Designing a nanobody against spermidine N(1)-acetyltransferase

One leucine sits on a helix of this target, and in the starting model the nanobody gathers side chains from both its loops and its framework around it. The target is spermidine N(1)-acetyltransferase from Bacteroidota. Every structure and outcome here is computed, not measured: the effect of each change is inferred from how a predicted interface rates.

Target sequence: MYYNIVFETNRLIFRLFTMEDAALIYELNSDPDVVRYTLDPMHSLQQAQDVLEKVILPQYALYNHGRWAVHEKSNLNFIGWCGLKCRPELNEIDLGYRFKKESWGKGFATEAAFASLEYGFSKLELKRIMGRALPENLASISVLEKCGMQYLGEEVIEGLLHKTYEKTALLHL

Starting nanobody: EVQLVESGGGLVQTGDSLRLSCAASGSISPIDLYAWFRQAPGKQRELVARVNKYDQTYYADFAKVRFTISRDTAKQTVYLQMSSLRPEDTAVYYCAVIIKDVVYWGQGTQVTVSS

A model of the two together, with the target as the first chain:
Amino acid sequence: MYYNIVFETNRLIFRLFTMEDAALIYELNSDPDVVRYTLDPMHSLQQAQDVLEKVILPQYALYNHGRWAVHEKSNLNFIGWCGLKCRPELNEIDLGYRFKKESWGKGFATEAAFASLEYGFSKLELKRIMGRALPENLASISVLEKCGMQYLGEEVIEGLLHKTYEKTALLHL
Amino acid sequence: EVQLVESGGGLVQTGDSLRLSCAASGSISPIDLYAWFRQAPGKQRELVARVNKYDQTYYADFAKVRFTISRDTAKQTVYLQMSSLRPEDTAVYYCAVIIKDVVYWGQGTQVTVSS
């Protein structure tokens, strides 16, 4: 069993990444199908190590959340990442997920995204979480909608058009 | 190259105050977030406080009452005002900043609080 479990769903385990996970991150992000709409492929293990050290792990220290490693319970295989990234340049918290191609079509992204939102609102007491997808990324849009996120319109971020979604903590929940 | 220069640490007595400073230089891009961390001997580095470029702050529970984070945007400088210092505040204090998603760290400044 892995250390640093954050939470679980019926089929999934969420844990903190460590520096030992660079190979998993490299494998996930070197697949061109996986990074098709994110446009951020990794070309070396060193890039994955740098992202862990300088981006992913510091988010845990700064915010007590970030991108989490996701495993399937039935076989303990690593299947991708999902989580709540803080975007201080936008003053926002962003739901993000990325799954290995062999894990697609099983509802894992929706299950993971929904559980991450619930964790953010209930355990982390976050007030507002954003989700963004390129208009042509229909699969990601479907996940955001299935999670009950409200469509806010389109924005240009870093030169690319995004569909922007939002979910907020409800006072009577 | 981004450089963080920390100052203001030292040896003080219980009940004293200190103000730490950290000046950032070498970046063309805006600093999105400033933070202070500390690390006591044998312990993990822990967040003390952070402030983003919209002046929204967060404090660890031990810091909420006694410490104040602030910044001077024109000087790209972040401060930590520490009051009512206690021996358990003894640690190396590190400055950190986020620029374009990347975290940069200072080298740390020692704060020692004697009884």
């Amino acid at each position: 069993m892995y250390y640093n479990i954050v939470f679980e769903t019926n089929r999934l385990i969420f844990r903190l990444f460590t520096m030992e996970d660079a190979a998993l991150i490299y494998e996930l992000n070197s697949d061109p199908d996986v990074v098709r709409y994110t446009l951020d492929p990794m070309h070396s293990l060193q890039q994955a190590q740098d992202v862990l050290e300088k981006v992913i792990l510091p988010q845990y220290a700064l915010y007590n959340h970030g991108r989490w490693a996701v495993h399937e319970k039935s076989n303990l295989n690593f299947i991708g990442w999902c989580g709540l990234k803080c975007r201080p340049e936008l003053n926002e918290i962003d739901l993000g997920y990325r799954f290995k191609k062999e894990s697609w079509g099983k509802g894992f992204a929706t299950e993971a995204a929904f559980a991450s939102l619930e964790y953010g609102f209930s355990k982390l007491e976050l007030k507002r979480i954003m989700g963004r997808a390129l208009p042509e990324n229909l699969a990601s849009i479907s996940v955001l909608e299935k999670c009950g996120m409200q469509y806010l319109g389109e924005e240009v971020i870093e030169g690319l058009l995004h569909k922007t979604y939002e979910k907020t903590a409800l006072l009577h929940l | 190259e981004v450089q963080l220069v920390e100052s203001g640490g030292g040896l003080v007595q219980t009940g004293d105050s200190l103000r730490l400073s950290c000046a950032a230089s070498g970046s063309i891009s805006p600093i999105d977030l400033y933070a202070w961390f500390r690390q006591a001997p044998g312990k993990q580095r822990e967040l003390v406080a952070r402030v983003n470029k919209y002046d929204q702050t967060y404090y660890a529970d031990f810091a909420k009452v006694r410490f104040t984070i602030s910044r001077d945007t024109a000087k790209q400088t972040v401060y930590l005002q520490m009051s009512s210092l206690r021996p358990e505040d003894t640690a190396v204090y590190y400055c950190a900043v986020i620029i374009k998603d990347v975290v940069y760290w200072g080298q740390g400044t020692q704060v020692t609080v004697s009884s």

Numbering is sequential along each chain and follows no antibody scheme. The leucine is the target's Leu62, in a helical stretch that includes Lys54, Val55, Pro58 and Tyr63. The site also takes in strand residues Lys85 and Asn91 and the loop between them, which carries Pro88, Glu89 and Leu90. Each mutant is made from, and compared with, the best design so far, called the working design.

1. Q: Are R50F and Y54S together expected to keep, gain or lose binding? A: Likely to keep it, but in a different pose. In CDR2, Arg50 hydrogen-bonds to the backbone of target Leu62, and Tyr54 to that of target Glu89. Phe50 instead lies against target Ile5 and Leu76, while Ser54 has no consistent partner. With no advantage, the pair is set aside.

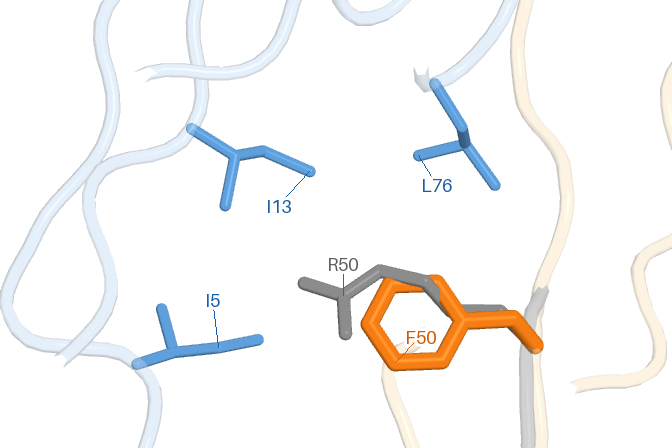
R50F near target Ile5, Ile13 and Leu76, with the old binder laid onto the new pose (old side chain gray, new orange, target residues blue). These views use one predicted model apiece and draw its polar contacts as dashes; only those that persist from model to model count as bonds in the text.

2. Q: What are R50M and Y54L likely to do to binding? A: Likely diminish it greatly. The nanobody moves again, with Met50 touching target Leu76 and Leu54 touching target Tyr2. Neither new side chain can hydrogen-bond as the old ones do, which may explain the move, though not why this mutant fares so much worse than the previous one.

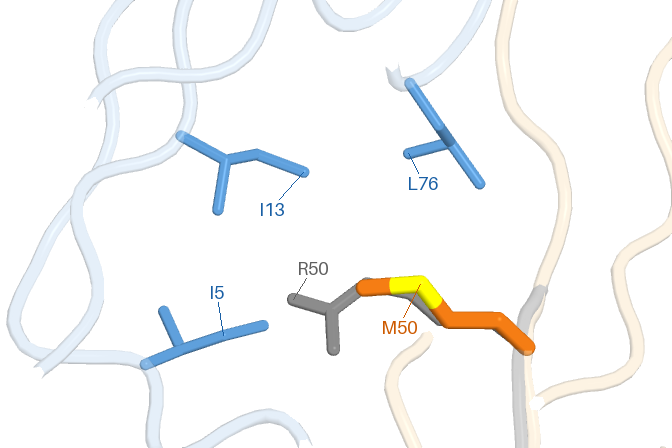
R50M near target Ile5, Ile13 and Leu76, with the old binder laid onto the new pose.

3. Q: Do L33K and R50Y disrupt association with the target? A: Yes, severely, in the prediction, and no reliable pose emerges. Leu33 in CDR1 nestles against target Leu62, Tyr63 and Pro88. Lysine would bring a charge into that greasy patch just as Arg50's hydrogen bond is lost, and either could be responsible.

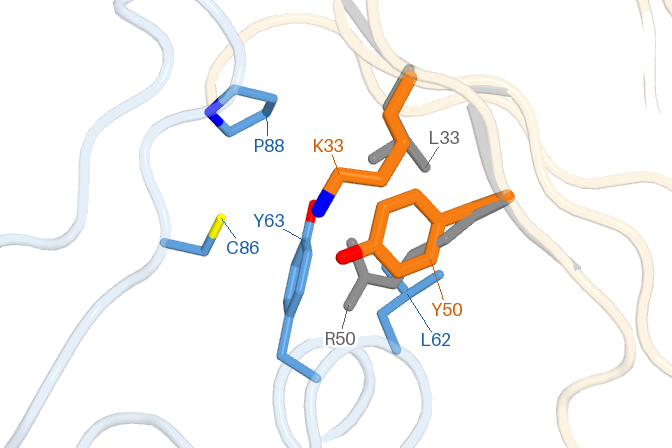
R50Y and L33K laid onto the earlier pose, beside target Leu62, Tyr63, Cys86 and Pro88.

4. Q: Is D101T deleterious to binding? A: Yes, it is predicted to be highly deleterious. Asp101 in CDR3 forms a salt bridge with target Lys85, which uncharged threonine cannot do. This change alone leaves the placement uncertain, suggesting that the charge pair is an anchor.

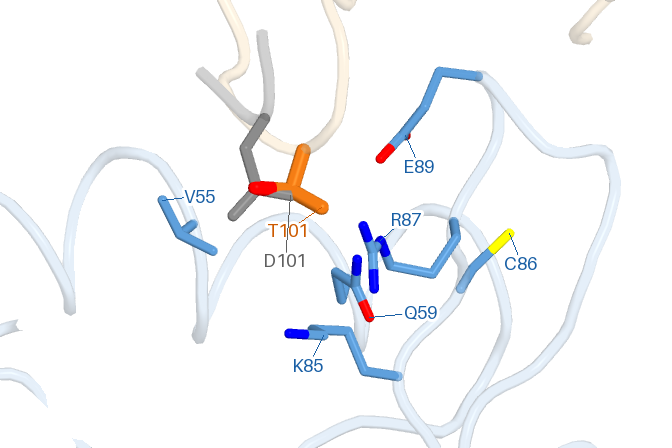
D101T with target Val55, Gln59, Lys85, Cys86, Arg87 and Glu89.

5. Q: Should we expect D32H and L33Y to keep, gain or lose binding? A: Likely to lose a great deal, with no dependable docking. Asp32 in CDR1 lies close to target Glu89, so histidine would remove a like-charge pairing. Any such relief may be outweighed by fitting a bulky tyrosine into Leu33's place.

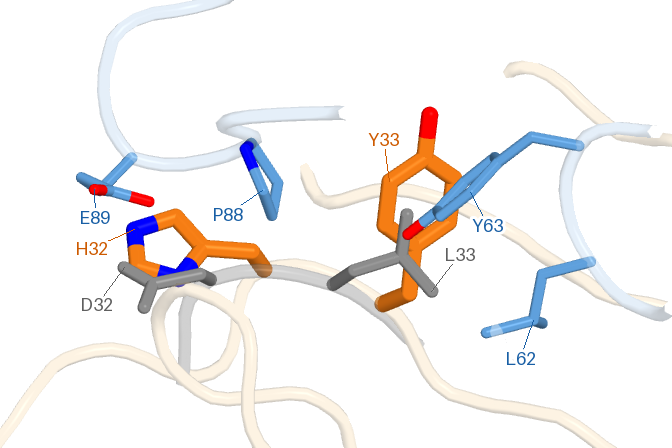
L33Y and D32H with target Leu62, Tyr63, Pro88 and Glu89.

6. Q: What are D32H and D101I likely to do to binding? A: Likely diminish it. His32 still touches target Pro88 and Glu89, while Ile101 trades the Lys85 salt bridge for contact with target Val55. The binder's Lys100 reaches target Glu89 and pairs with Glu158, but Leu33, Asn52 and Lys53 lose their contacts with target Pro88, Asn91 and Glu89, respectively. The gains apparently do not cover the losses.

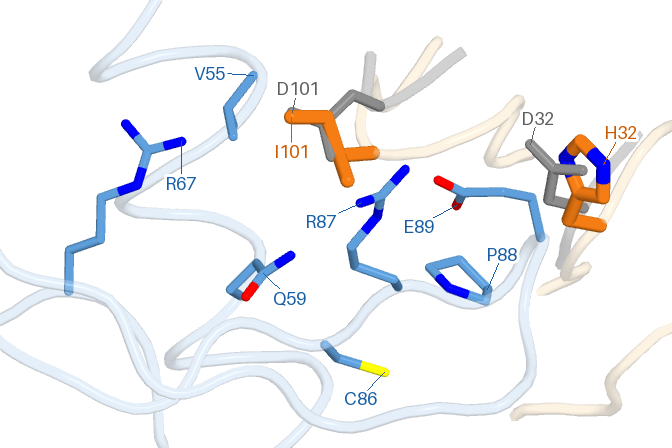
D101I and D32H with target residues including Val55, Gln59, Pro88 and Glu89.

7. Q: Does V102Y disrupt association? A: No, association is predicted to improve. Val102 in CDR3 touches only target Lys54, whereas tyrosine also reaches Val55, probably because its broad ring covers more of the helix. The binder's Asp101 now meets Val55 too, although Leu33 leaves target Tyr63. This mutant becomes the working design.

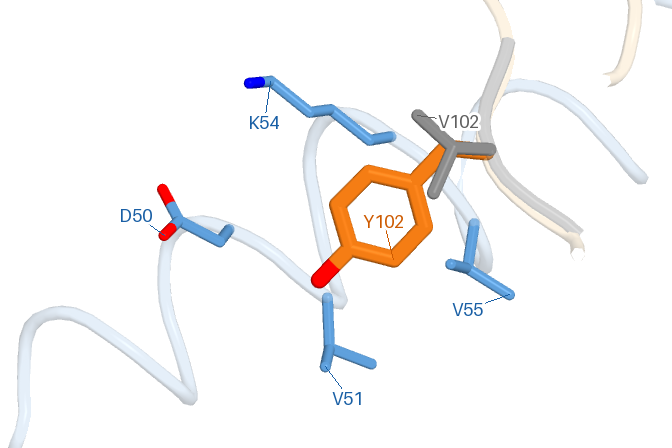
V102Y with target Asp50, Val51, Lys54 and Val55.

8. Q: Are P30S and D101N deleterious? A: Yes, strongly so in the model, which cannot settle on a pose. Asparagine has nearly aspartate's shape but lacks the charge that pairs with target Lys85, making it the natural suspect. Pro30 has no regular target contact, but replacing it could still loosen CDR1.

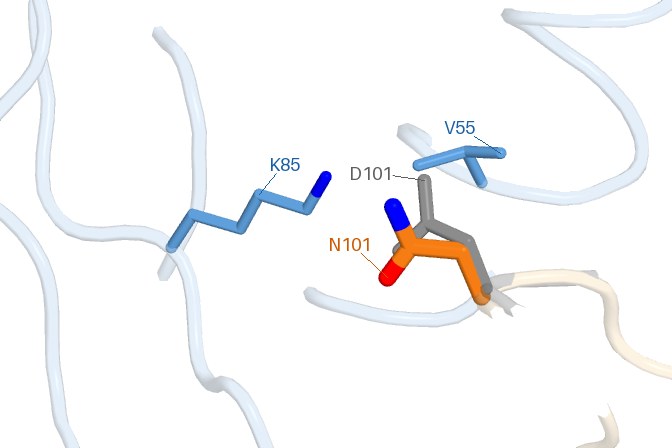
D101N with target Val55 and Lys85.

9. Q: Are R50N and Y54K expected to keep, gain or lose binding? A: Likely to lose it by a wide margin, with no trustworthy placement. Asparagine is probably too short to copy Arg50's bond to the backbone of target Leu62. Lysine, meanwhile, removes the ring that lies along target Glu89, Leu90 and Asn91.

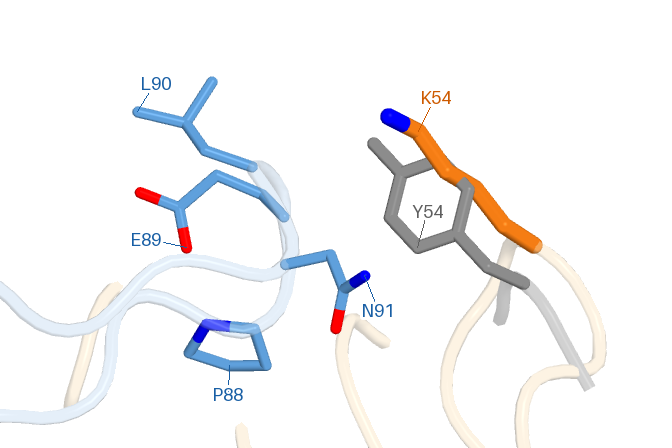
Y54K with target Pro88, Glu89, Leu90 and Asn91.

10. Q: What is Y54H likely to do to binding? A: Likely very little. Histidine preserves the hydrogen bond to the backbone of target Glu89 and still touches Asn91, though it covers less of the loop and the binder's Gln56 loses its bond to Asn91. A smaller polar ring seems adequate, but the working design keeps tyrosine.

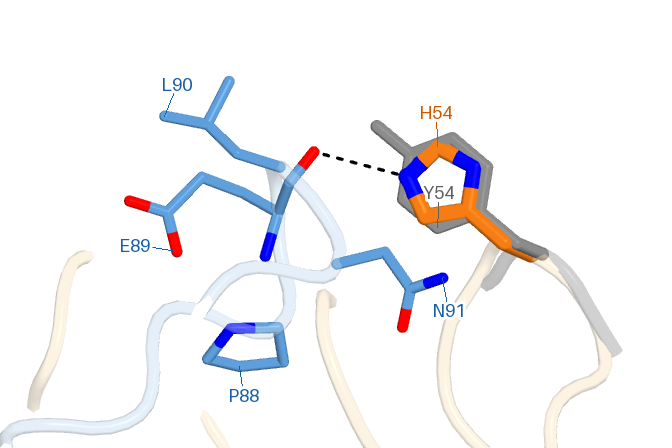
Y54H with target Pro88, Glu89, Leu90 and Asn91.

11. Q: Do Q56K and I98E disrupt association? A: No, the prediction is that they promote it. Glu98 in CDR3 gives up isoleucine's contact with target Leu62, stays against Pro88 and adds a hydrogen bond to Tyr63. Lys56 in CDR2 only grazes target Asn91, to which glutamine was hydrogen-bonded. The new bond may help, even with Glu98 and Asp101 now near the like-charged target Glu89, but neither change is tested alone. Both join the working design.

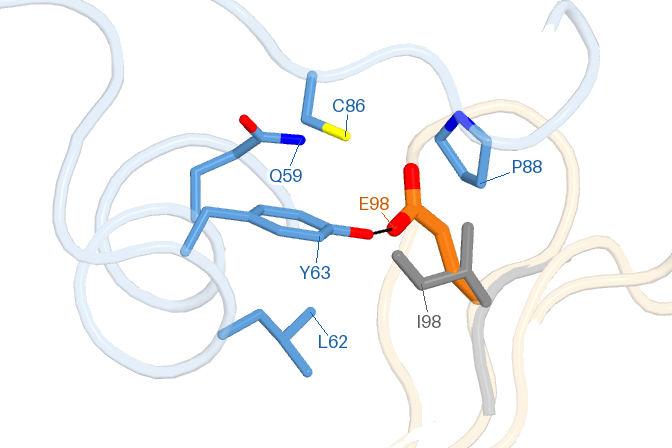
I98E with target Gln59, Leu62, Tyr63, Cys86 and Pro88.

12. Q: Are L33Y and D101Y deleterious? A: Yes, the predicted damage is large, and the docking becomes uncertain. One tyrosine may crowd Leu33's spot against target Leu62 and Pro88, while the other removes the salt bridge to target Lys85. Their separate costs are unknown.

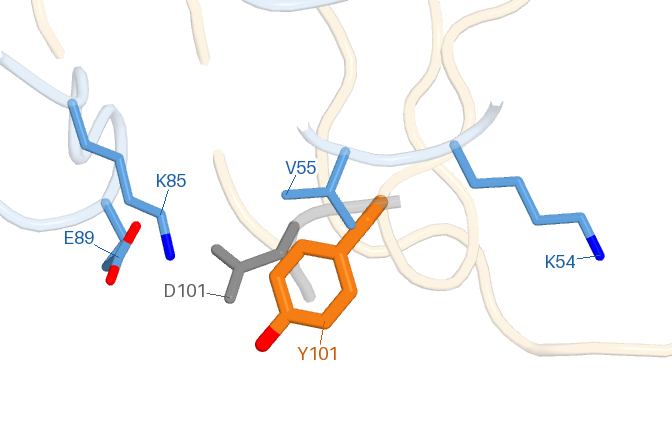
D101Y with target Lys54, Val55, Lys85 and Glu89.

13. Q: Would L33E and Y102N be expected to keep, gain or lose binding? A: Likely to lose heavily, leaving no clear pose. Glutamate puts a charge beside nonpolar target Leu62 and Pro88, and asparagine takes away the ring covering target Lys54 and Val55. Both plausibly strip away hydrophobic contact.

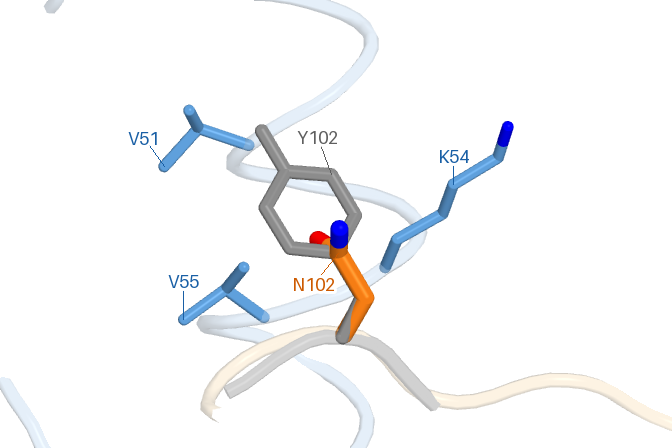
Y102N laid onto the earlier pose, beside target Val51, Lys54 and Val55.

14. Q: What are Y54H and K100R likely to do to binding? A: Likely enhance it. His54 again bonds to the backbone of target Glu89 and touches Asn91, while Arg100 in CDR3, like the lysine before it, has no lasting target contact. The contacts do not explain the gain. Y54H alone was neutral on an earlier design, so Arg100 or the combination may matter. Both are carried forward.

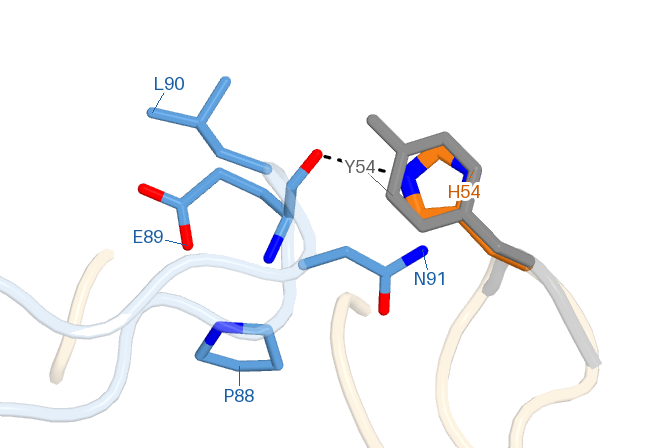
Y54H with target Pro88, Glu89, Leu90 and Asn91.

15. Q: Do L33S and V103Y disrupt association? A: Yes, it is predicted to suffer badly, with no convincing pose. Serine offers little of leucine's greasy surface to target Leu62 and Pro88. Val103 in CDR3 rests against target Pro58 and shares a backbone-to-backbone hydrogen bond with target Lys54, which a bulkier side chain might pry apart.

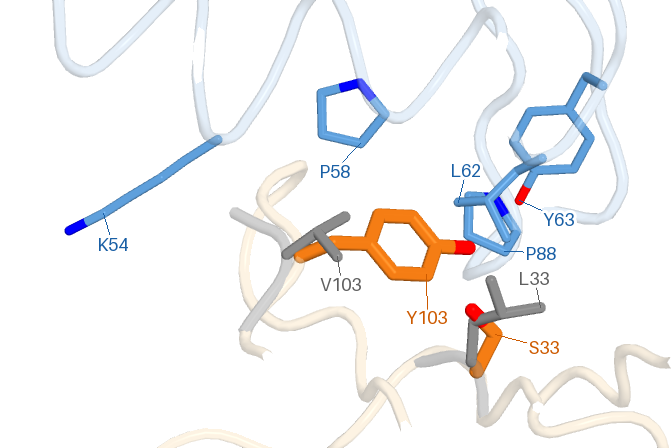
V103Y and L33S laid onto the earlier pose, beside target Lys54, Pro58, Leu62, Tyr63 and Pro88.

16. Q: Is K53F deleterious? A: Yes, it is predicted to weaken binding. Lys53 in CDR2 lies against target Glu89, whereas phenylalanine only brushes that residue and Pro88. A flexible, positive side chain probably suits this acidic spot better than a neutral ring.

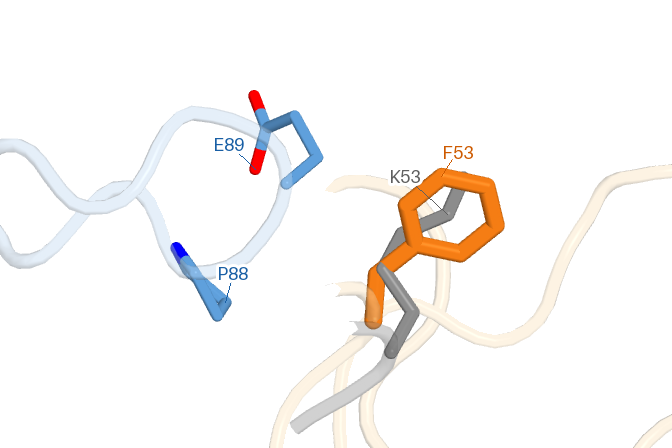
K53F with target Pro88 and Glu89.

17. Q: Are K53Y and Y102H expected to keep, gain or lose binding? A: Likely to lose much of it. The nanobody docks differently, with Tyr53 against target Lys146 and His102 against target Trp104 and Gly105. Altering the contacts with the Glu89 loop and the helix at once may leave too little to hold the original pose.

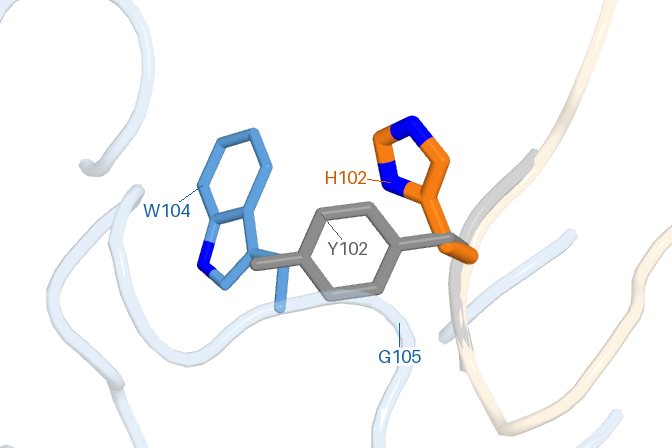
Y102H near target Trp104 and Gly105, with the old binder laid onto the new pose.

18. Q: What is L33P likely to do to binding? A: Likely diminish it sharply, and the model finds no secure placement. Proline is nonpolar, but it lacks leucine's reach toward target Leu62 and Pro88 and may also distort CDR1. Made alone, this change is the clearest evidence that position 33 matters.

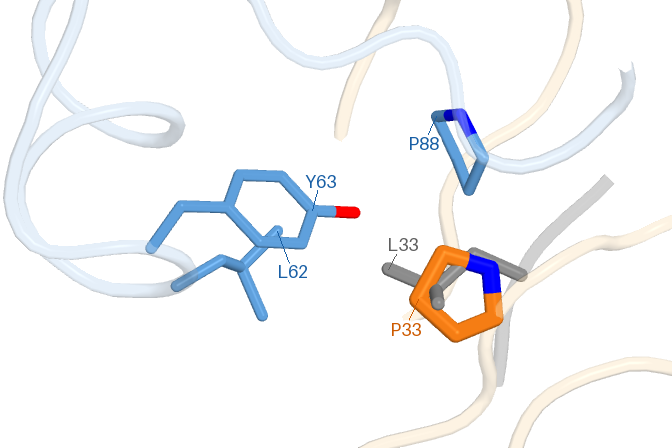
L33P with target Leu62, Tyr63 and Pro88.

The best design overall is mutant 14, carrying Y54H, Q56K, I98E, K100R and V102Y. Its modelled interface is confident, and it is predicted to bind far better than the starting nanobody.

Final nanobody: EVQLVESGGGLVQTGDSLRLSCAASGSISPIDLYAWFRQAPGKQRELVARVNKHDKTYYADFAKVRFTISRDTAKQTVYLQMSSLRPEDTAVYYCAVEIRDYVYWGQGTQVTVSS

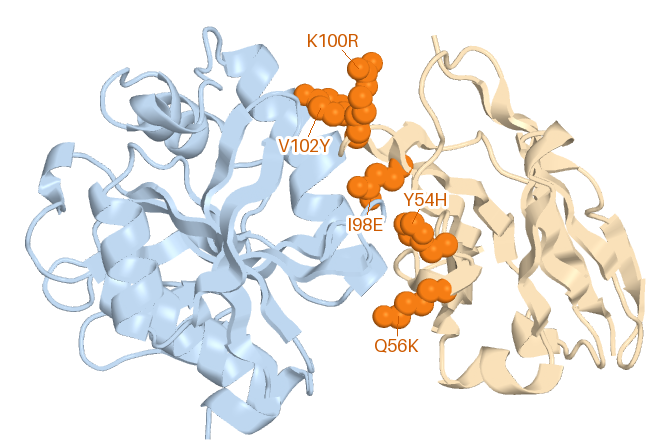
The whole final complex, with the target pale blue, the binder pale orange and side chains that differ from the start as orange spheres.

So what does this target want? Around its Leu62, the predictions favor a hydrophobic cradle of the binder's Leu33, Phe37 and Leu47, with Arg50 bonding to the target backbone. Phe37 and Leu47 are never varied, and Arg50 changes only alongside other positions. Further along the helix, they favor a broad tyrosine at binder position 102, over target Lys54 and Val55, next to Val103 and its backbone hydrogen bond.

At target Lys85, the predictions favor the negative charge of Asp101. For the Glu89 loop they favor Lys53 and a hydrogen-bonding ring, tyrosine or histidine, at binder position 54, with Asn52 bonding to target Asn91. Glu98 is accepted beside target Pro88, though its bond to Tyr63 does not persist in the final model, and neither it, Lys56 nor Arg100 is shown to help alone.

The predictions argue against replacing Leu33 or Asp101, since every mutant that does so fares worse. They also discourage an aromatic ring at position 53, and giving up Arg50 and the ring at position 54 together, which shifts or unsettles the pose every time.